Side-chain variants of a nanobody against a Spirosoma ECF sigma factor

The site posed a problem of mixed chemistry: its helices set aromatic and aliphatic side chains among acids and amides, so a binder had to cover nonpolar surface without stranding polar groups away from water or a partner. The target was an RNA polymerase sigma-70 factor of the ECF subfamily from Spirosoma, and the binder was a nanobody (VHH). All structures and binding changes described here were computed, and none was measured.

Target sequence: MNLALSDEETIRNLLPNQPNQCFETLYNRYVNKVYQRCLYMTKDSEKAQDFTHDIFMKAFDKLDAFQERSNFSTWLNTIAHNYCSDQLRLAKRINTMPLDENHERSLSDSREANLQEETLQIFQRALAELSLKEQTLLRLKYEQGMSIDEIANIYKLKTSAVKMRLKRSREKLQQLCKAEYMN

Starting nanobody: EVQLVESGGGVVQPGRSLRLSCAASGFTFSEAIMHWVRQAPGKGLEWIGNIASSGFTNYNPSLKSLVTISRDDSTNTLYLQMNSLRAEDTAIYYCARGFGGFMRYPGGLSYWGKGTLVTVSS

The two are predicted to dock like this:
Amino acid sequence: MNLALSDEETIRNLLPNQPNQCFETLYNRYVNKVYQRCLYMTKDSEKAQDFTHDIFMKAFDKLDAFQERSNFSTWLNTIAHNYCSDQLRLAKRINTMPLDENHERSLSDSREANLQEETLQIFQRALAELSLKEQTLLRLKYEQGMSIDEIANIYKLKTSAVKMRLKRSREKLQQLCKAEYMN
Amino acid sequence: EVQLVESGGGVVQPGRSLRLSCAASGFTFSEAIMHWVRQAPGKGLEWIGNIASSGFTNYNPSLKSLVTISRDDSTNTLYLQMNSLRAEDTAIYYCARGFGGFMRYPGGLSYWGKGTLVTVSS
């Protein structure tokens, strides 16, 4: 193999027959950059490691669809940006469900950015305290965008049971987030 | 031929430190992601951590304060430093290469050593 193959050459040469070597090469090239971005966002090295892992797994799941419309580094950065935005939207969706008539606080641009970082950090810690079953349910609904009917079909439950489980999981997550803010 | 040979195991007293080595050959070590994995008697595999070619490390959160992974690309050697050893750290310790086990999932690691036994007993 030639020294310093481009990312695109690496994908073309390795992905069809040696996907794990392709992934290893690209991971080595970019892991520190992605980690530093995640560390800036989370201010928590363990969370940053988890985000970094998720971003690379998502990117490698989609690598077949990489069409070279942009270079790989730009494509990877887009996936990382979308992952972080999805985590913030997940936190907002859970907090904005209208059971308790909660209203989002409106803040200035710079304070809003700081609040978004704090919200992400608190949300991720609180989510990790939920059971795996609770986490999966919330991710299906709010991260993957599944309807109540689709979730009910997967779990072989009535829609009312899915709504009740979602409500309890959301309330538990909100209580954990409140406790984190009080500290 | 890919070979990974662990060494440095043995019997050690609780509270002591131990450094394991893994000598690698048959591949370009400086470009590989390297891992440490252990298996206690009668237990499943437990991923310890990894190190990328850049020196970037990830650790199992439950072991993070007790272990340090390093590499020496000039000698093709991977290291595991373990501190404050306890009886529960008794296990066979393996080095491995690959992508798929860099977190909590040791499946997908392509090449494994034979392991070195560490026994922590008073």

Residues were numbered sequentially along each chain, without an antibody scheme. Each variant was made from, and compared with, the best design so far, termed the baseline.

(1) The I33→L variant was predicted to gain affinity over the starting design, which could not be placed reliably on the target. In CDR1, L33 lay against target E24 and Y27 and made a backbone hydrogen bond to E24. Leucine branches farther from the backbone than its isomer isoleucine, so shape probably made the difference. This variant became the baseline.

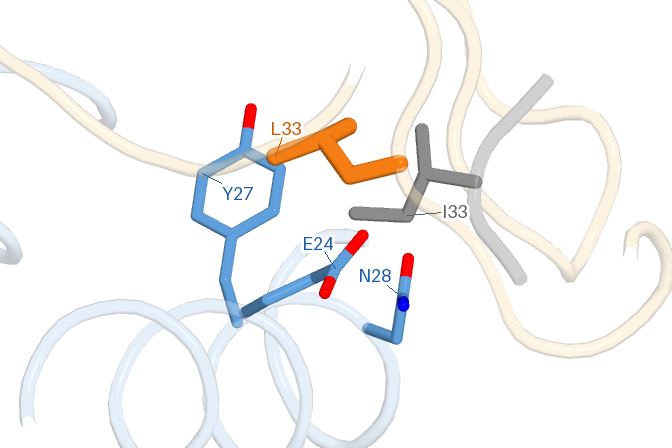
I33→L beside target E24, Y27 and N28, with the old side chain in gray, the new one in orange and target residues in blue. Here and below, any dashes link polar atoms that lie close in one sampled model; the discussion ignores those that don't recur across predictions.

(2) With A52→V in place, the target was engaged less well in the model. In CDR2, A52 had only grazed target Y27, N28 and V31, and the valine variant had no dependable placement. A branched side chain may have been too bulky so close to the helix.

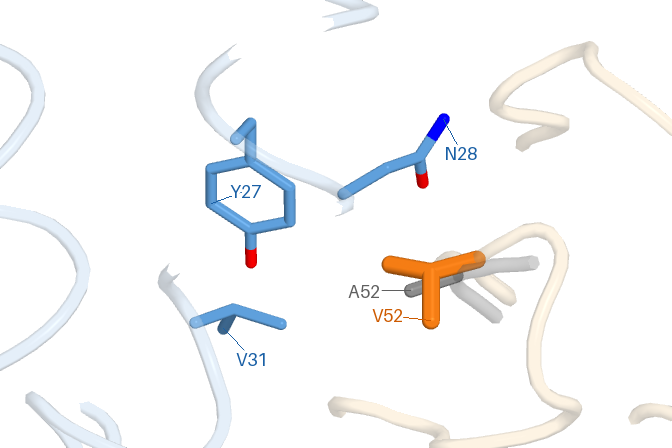
A52→V near target Y27, N28 and V31.

(3) The result of F99→V was poorer predicted binding. F99 of CDR3 had nestled among target F23, Y27, M57 and F60, whereas the variant's position was uncertain. Valine kept the nonpolar character but presumably lacked the reach to fill this largely aromatic patch.

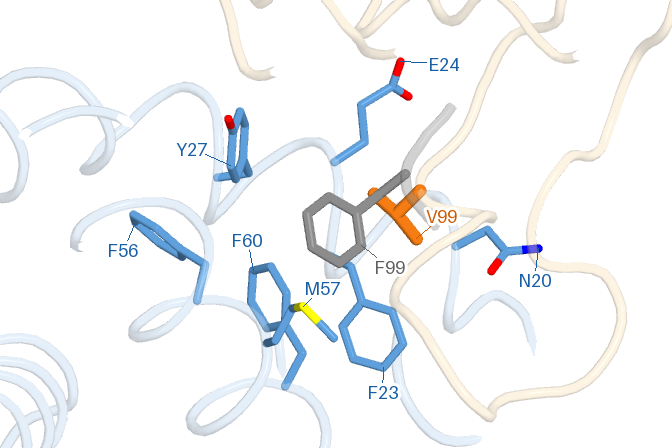
F99→V with target residues including F23, Y27, M57 and F60.

(4) Following R97→K, predicted binding was essentially unaltered. R97 of CDR3 had rested against target E24 and formed a salt bridge with it. Lysine gave up the packing, kept the salt bridge and added a hydrogen bond to target Q21, suggesting that either cation could serve. The baseline retained arginine.

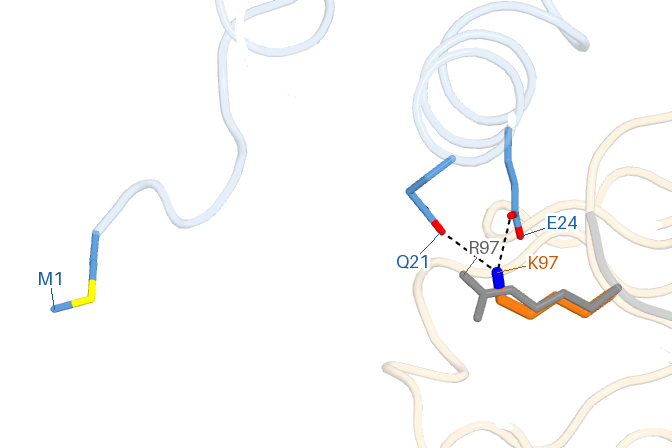
R97→K near target M1, Q21 and E24.

(5) The A52→G variant was expected to lose much of the baseline's affinity. The light contacts of alanine with target Y27, N28 and V31 gave way to an unresolved binding mode. Such marginal contacts hardly explained so large a loss, although glycine may also have loosened CDR2.

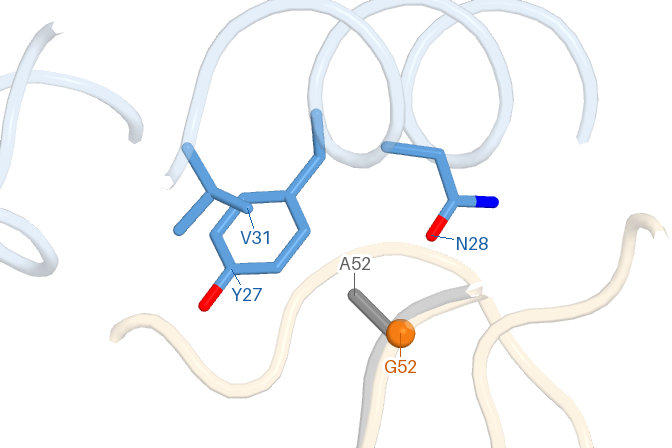
A52→G laid onto the earlier design's pose, near target Y27, N28 and V31.

(6) With F99→D in place, modelled engagement of the target was far worse, and no reliable complex emerged. The ring that had met target F23, Y27, M57 and F60 was replaced by a short carboxylate. The cost of burying a charge there could explain why aspartate fared worse than valine.

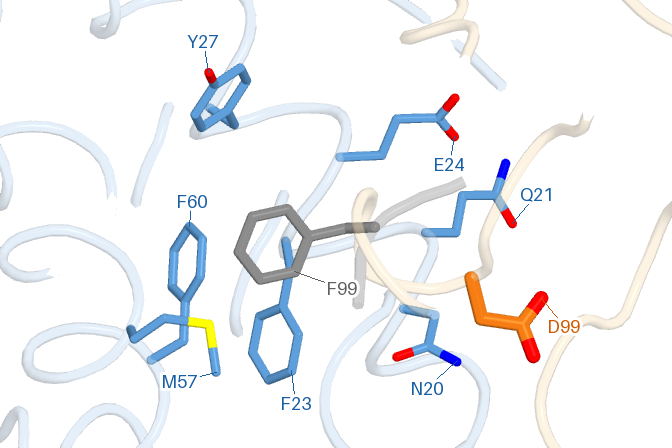
F99→D laid onto the earlier design's pose, with target residues including F23, Y27, M57 and F60.

(7) For L33→A, the prediction was much poorer binding. Leucine had covered target E24 and Y27, while the alanine variant could not be positioned with confidence. Alanine can still form backbone hydrogen bonds, so lost side-chain packing was the likelier cause.

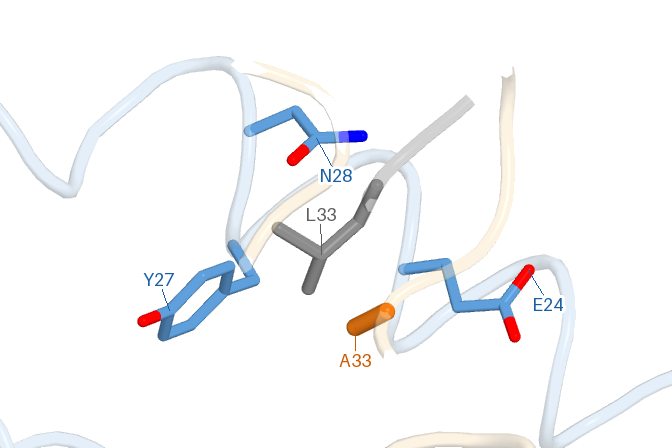
L33→A beside target E24, Y27 and N28.

(8) Following F56→W in the binder's CDR2, computed binding was greatly reduced. The phenyl ring had leaned on target V31 and Y35, and with tryptophan the binder had no settled position. Aromatic character alone seemed insufficient, perhaps because the larger indole did not fit.

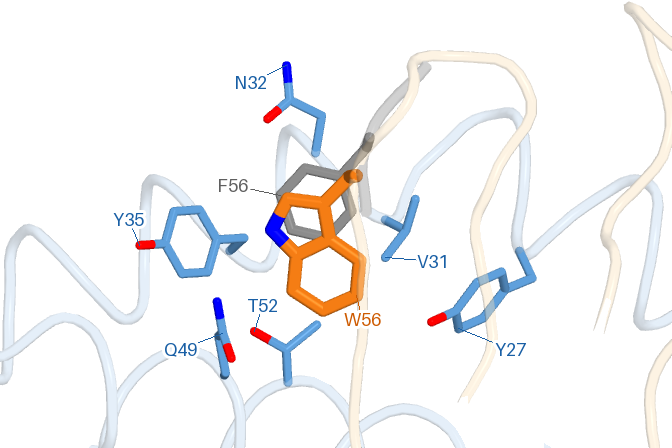
Binder F56→W with target residues including V31, N32 and Y35.

(9) The S110→Q variant was predicted to keep about the baseline's affinity. S110 of CDR3 had hydrogen-bonded to target N20, which glutamine merely brushed, so that bond probably contributed little. Serine was retained.

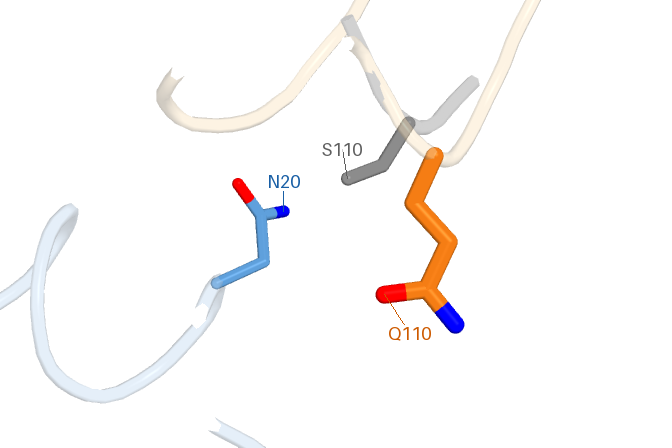
S110→Q beside target N20.

(10) With F56→N in the binder, the target was engaged far less well in the model. The ring's contacts with target V31 and Y35 were succeeded by no trustworthy arrangement. A small polar amide probably could not replace that nonpolar surface. Together with tryptophan, this suggested a need for both the size and the hydrophobicity of phenylalanine.

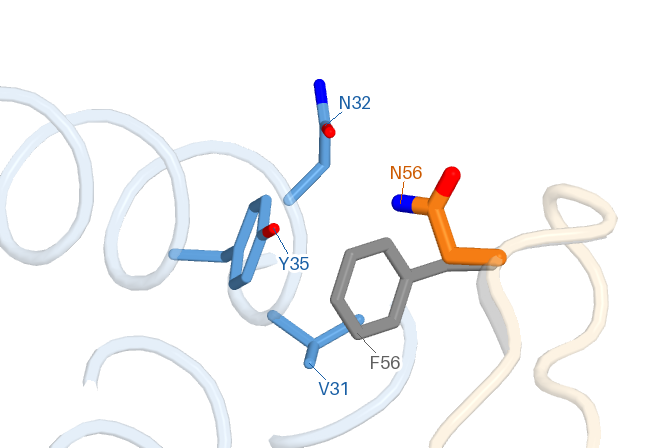
Binder F56→N laid onto the earlier design's pose, near target V31, N32 and Y35.

(11) The outcome of L33→N was far poorer predicted binding, with the complex left undefined. Asparagine resembles leucine in outline but is polar, so the packing against target E24 and Y27 appeared to depend on hydrocarbon surface as well as shape.

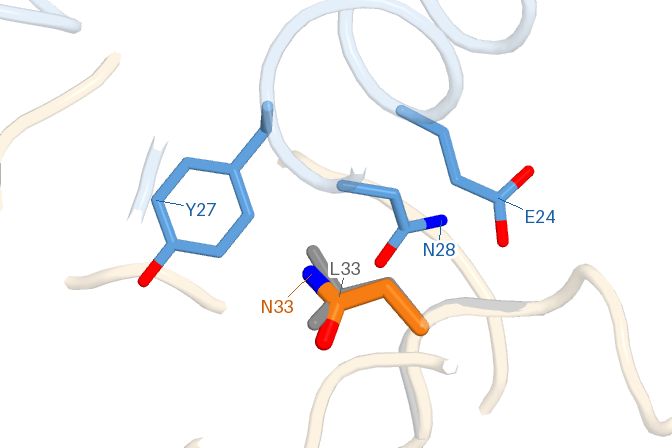
L33→N laid onto the earlier design's pose, near target E24, Y27 and N28.

(12) Following R97→E, predicted binding fell sharply, and the binder could not be placed with any certainty. The edit put an acid where arginine had paired with target E24. Since lysine had been tolerated, the exchange of attraction for repulsion was the likely reason.

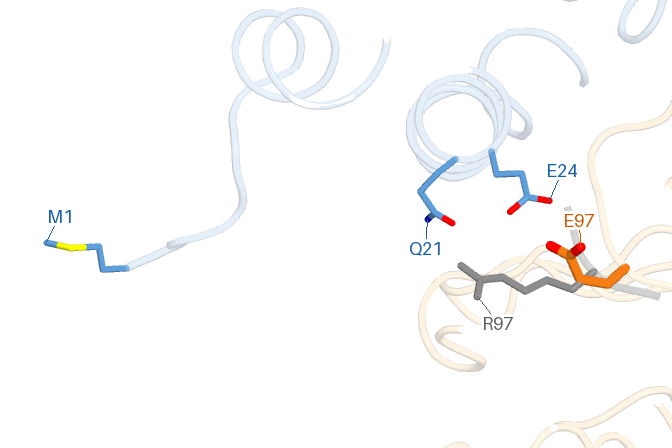
R97→E near target M1, Q21 and E24.

(13) The M103→P variant was predicted to gain affinity. Neither residue at this CDR3 position touched the target consistently, so the contacts did not explain the gain. Proline restricts the backbone and may have steadied the loop. The edit was carried forward, making I33→L/M103→P the baseline.

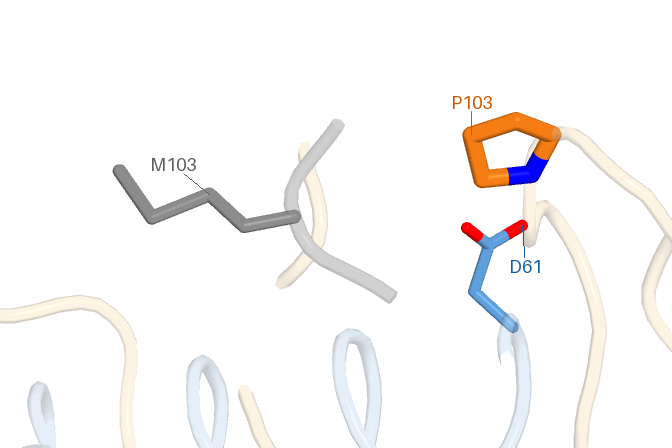
M103→P with target D61, the old binder laid onto the new pose.

(14) With N58→M in place, modelled engagement of the target was far better. N58 of CDR2 had hydrogen-bonded to target Y27, whereas methionine lay across target Y35, Q49, T52 and H53. Binder P61, in the framework, also came against target E46, and binder F99 reached target F56. The flexible, nonpolar chain apparently filled a space between helices and seated the binder more closely. This variant became the baseline.

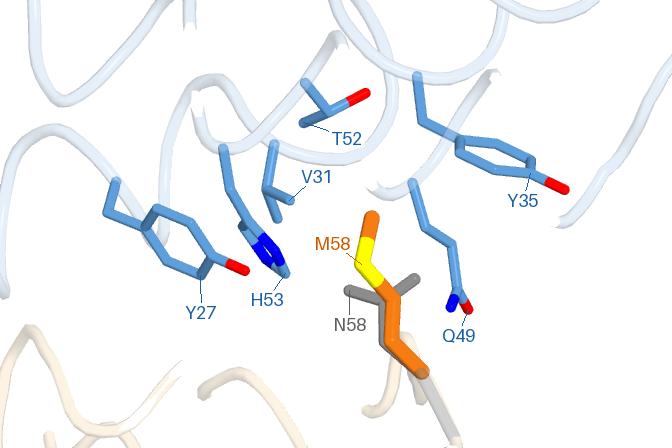
N58→M among target Y27, V31, Y35, Q49, T52 and H53, the old binder laid onto the new pose.

(15) For A52→G on this baseline, the prediction was essentially unaffected binding. Alanine now sat against target N28, which glycine only skimmed, and binder S53 also lost its packing with N28. The contrast with variant 5 suggested that an interface better supported elsewhere could tolerate glycine. Alanine was kept.

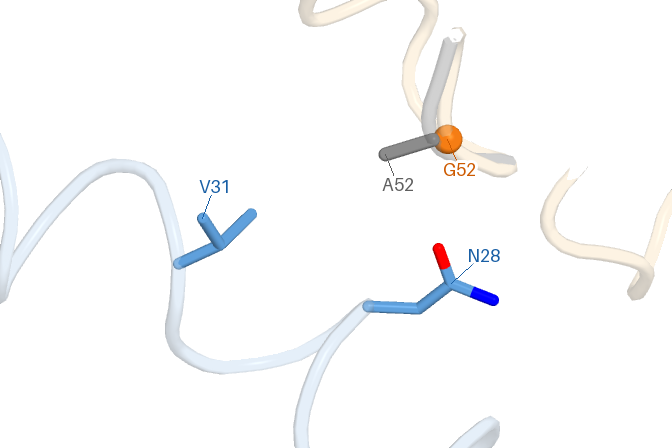
A52→G near target N28 and V31.

(16) Following Y59→R in CDR2, computed binding was reduced. The backbone hydrogen bond to target Q49 persisted, but binder M58 lost contact with target Y35, as did binder F99 with target F56. Tyrosine may therefore have helped indirectly, by holding other binder residues in position.

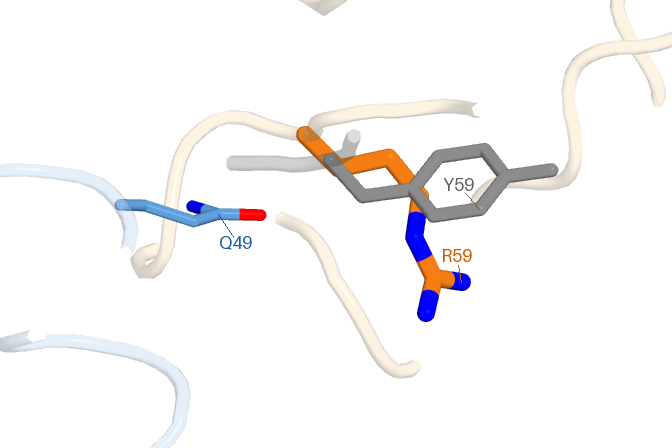
Y59→R beside target Q49.

(17) The A32→R variant was expected to lose a great deal of affinity. A32 of CDR1 had lightly touched target E24 and N28. The new arginine formed a salt bridge with E24, while binder R97 lost both its bridge and its packing there. Binder S53 exchanged packing for a hydrogen bond at target N28. The added cation seemed to displace an established partner instead of reinforcing it.

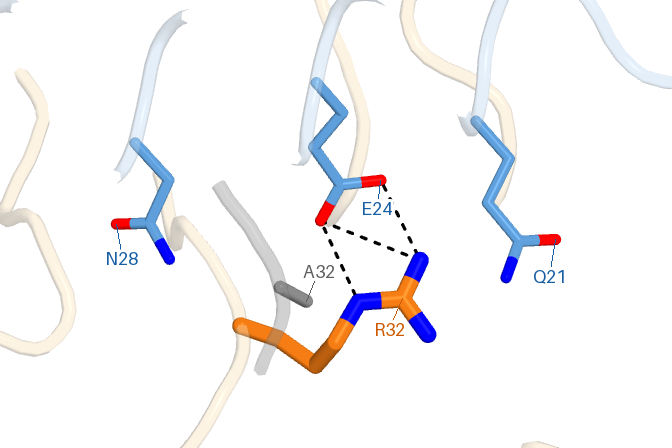
A32→R near target Q21, E24 and N28.

(18) With M58→H in place, predicted engagement of the target was far worse. Histidine stayed against target Q49 and H53 and hydrogen-bonded to both, but lacked methionine's contacts with target Y35 and T52. As with asparagine here, polar bonding appeared a poor substitute for broad nonpolar coverage.

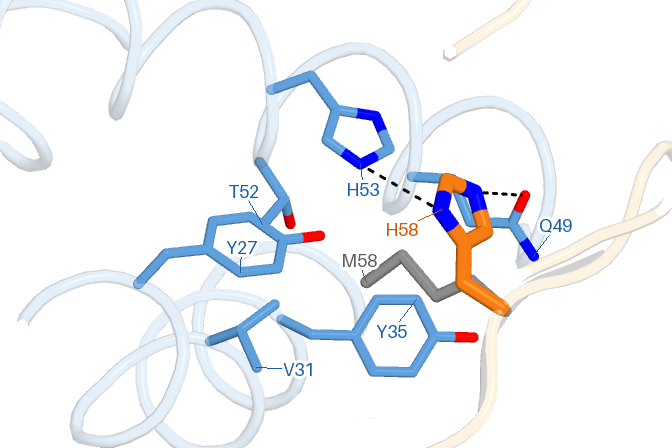
M58→H with target residues including Y35, Q49, T52 and H53.

The best design overall was variant 14, I33→L/N58→M/M103→P. It had a confidently modelled interface and was predicted to bind far better than the start.

Final nanobody: EVQLVESGGGVVQPGRSLRLSCAASGFTFSEALMHWVRQAPGKGLEWIGNIASSGFTMYNPSLKSLVTISRDDSTNTLYLQMNSLRAEDTAIYYCARGFGGFPRYPGGLSYWGKGTLVTVSS

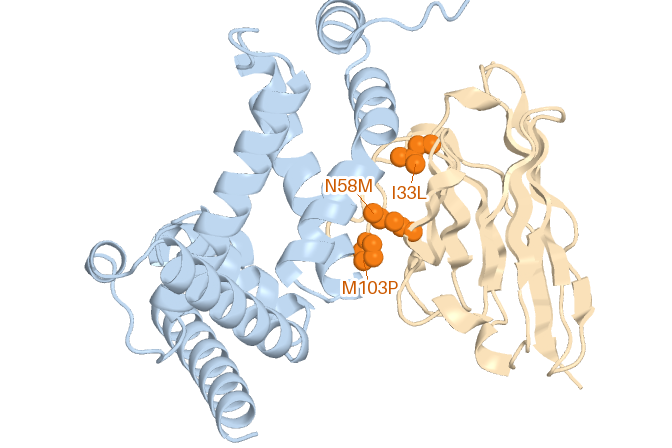
The whole final complex, with the target in pale blue, the binder in pale orange and the side chains of I33→L/N58→M/M103→P as orange spheres.

The predictions favored closely fitted nonpolar side chains at the core of the interface: leucine at binder position 33 against target E24 and Y27, phenylalanine at 56 against target V31 and Y35, methionine at 58 between target Y35 and H53, and phenylalanine at 99 among target F23, Y27, M57 and F60. They also favored arginine or lysine at binder position 97 opposite target E24, with tyrosine at 59 and proline at 103 in what were probably supporting roles. In the final model, binder F102 met target Y27 and H53, binder R104 bridged to target D50 and D54 despite lying near the like charge of target R139, and binder Y105 contacted target D54 and M57, although no variant tested these positions.

The predictions disfavored smaller or polar replacements in the core, a larger ring at binder position 56, valine at 52, an acid at 97 and a competing arginine at 32. Glutamine was tolerated at binder position 110, but glycine at 52 only on the later baseline. New hydrogen bonds or salt bridges brought no predicted benefit where they came at the cost of existing packing.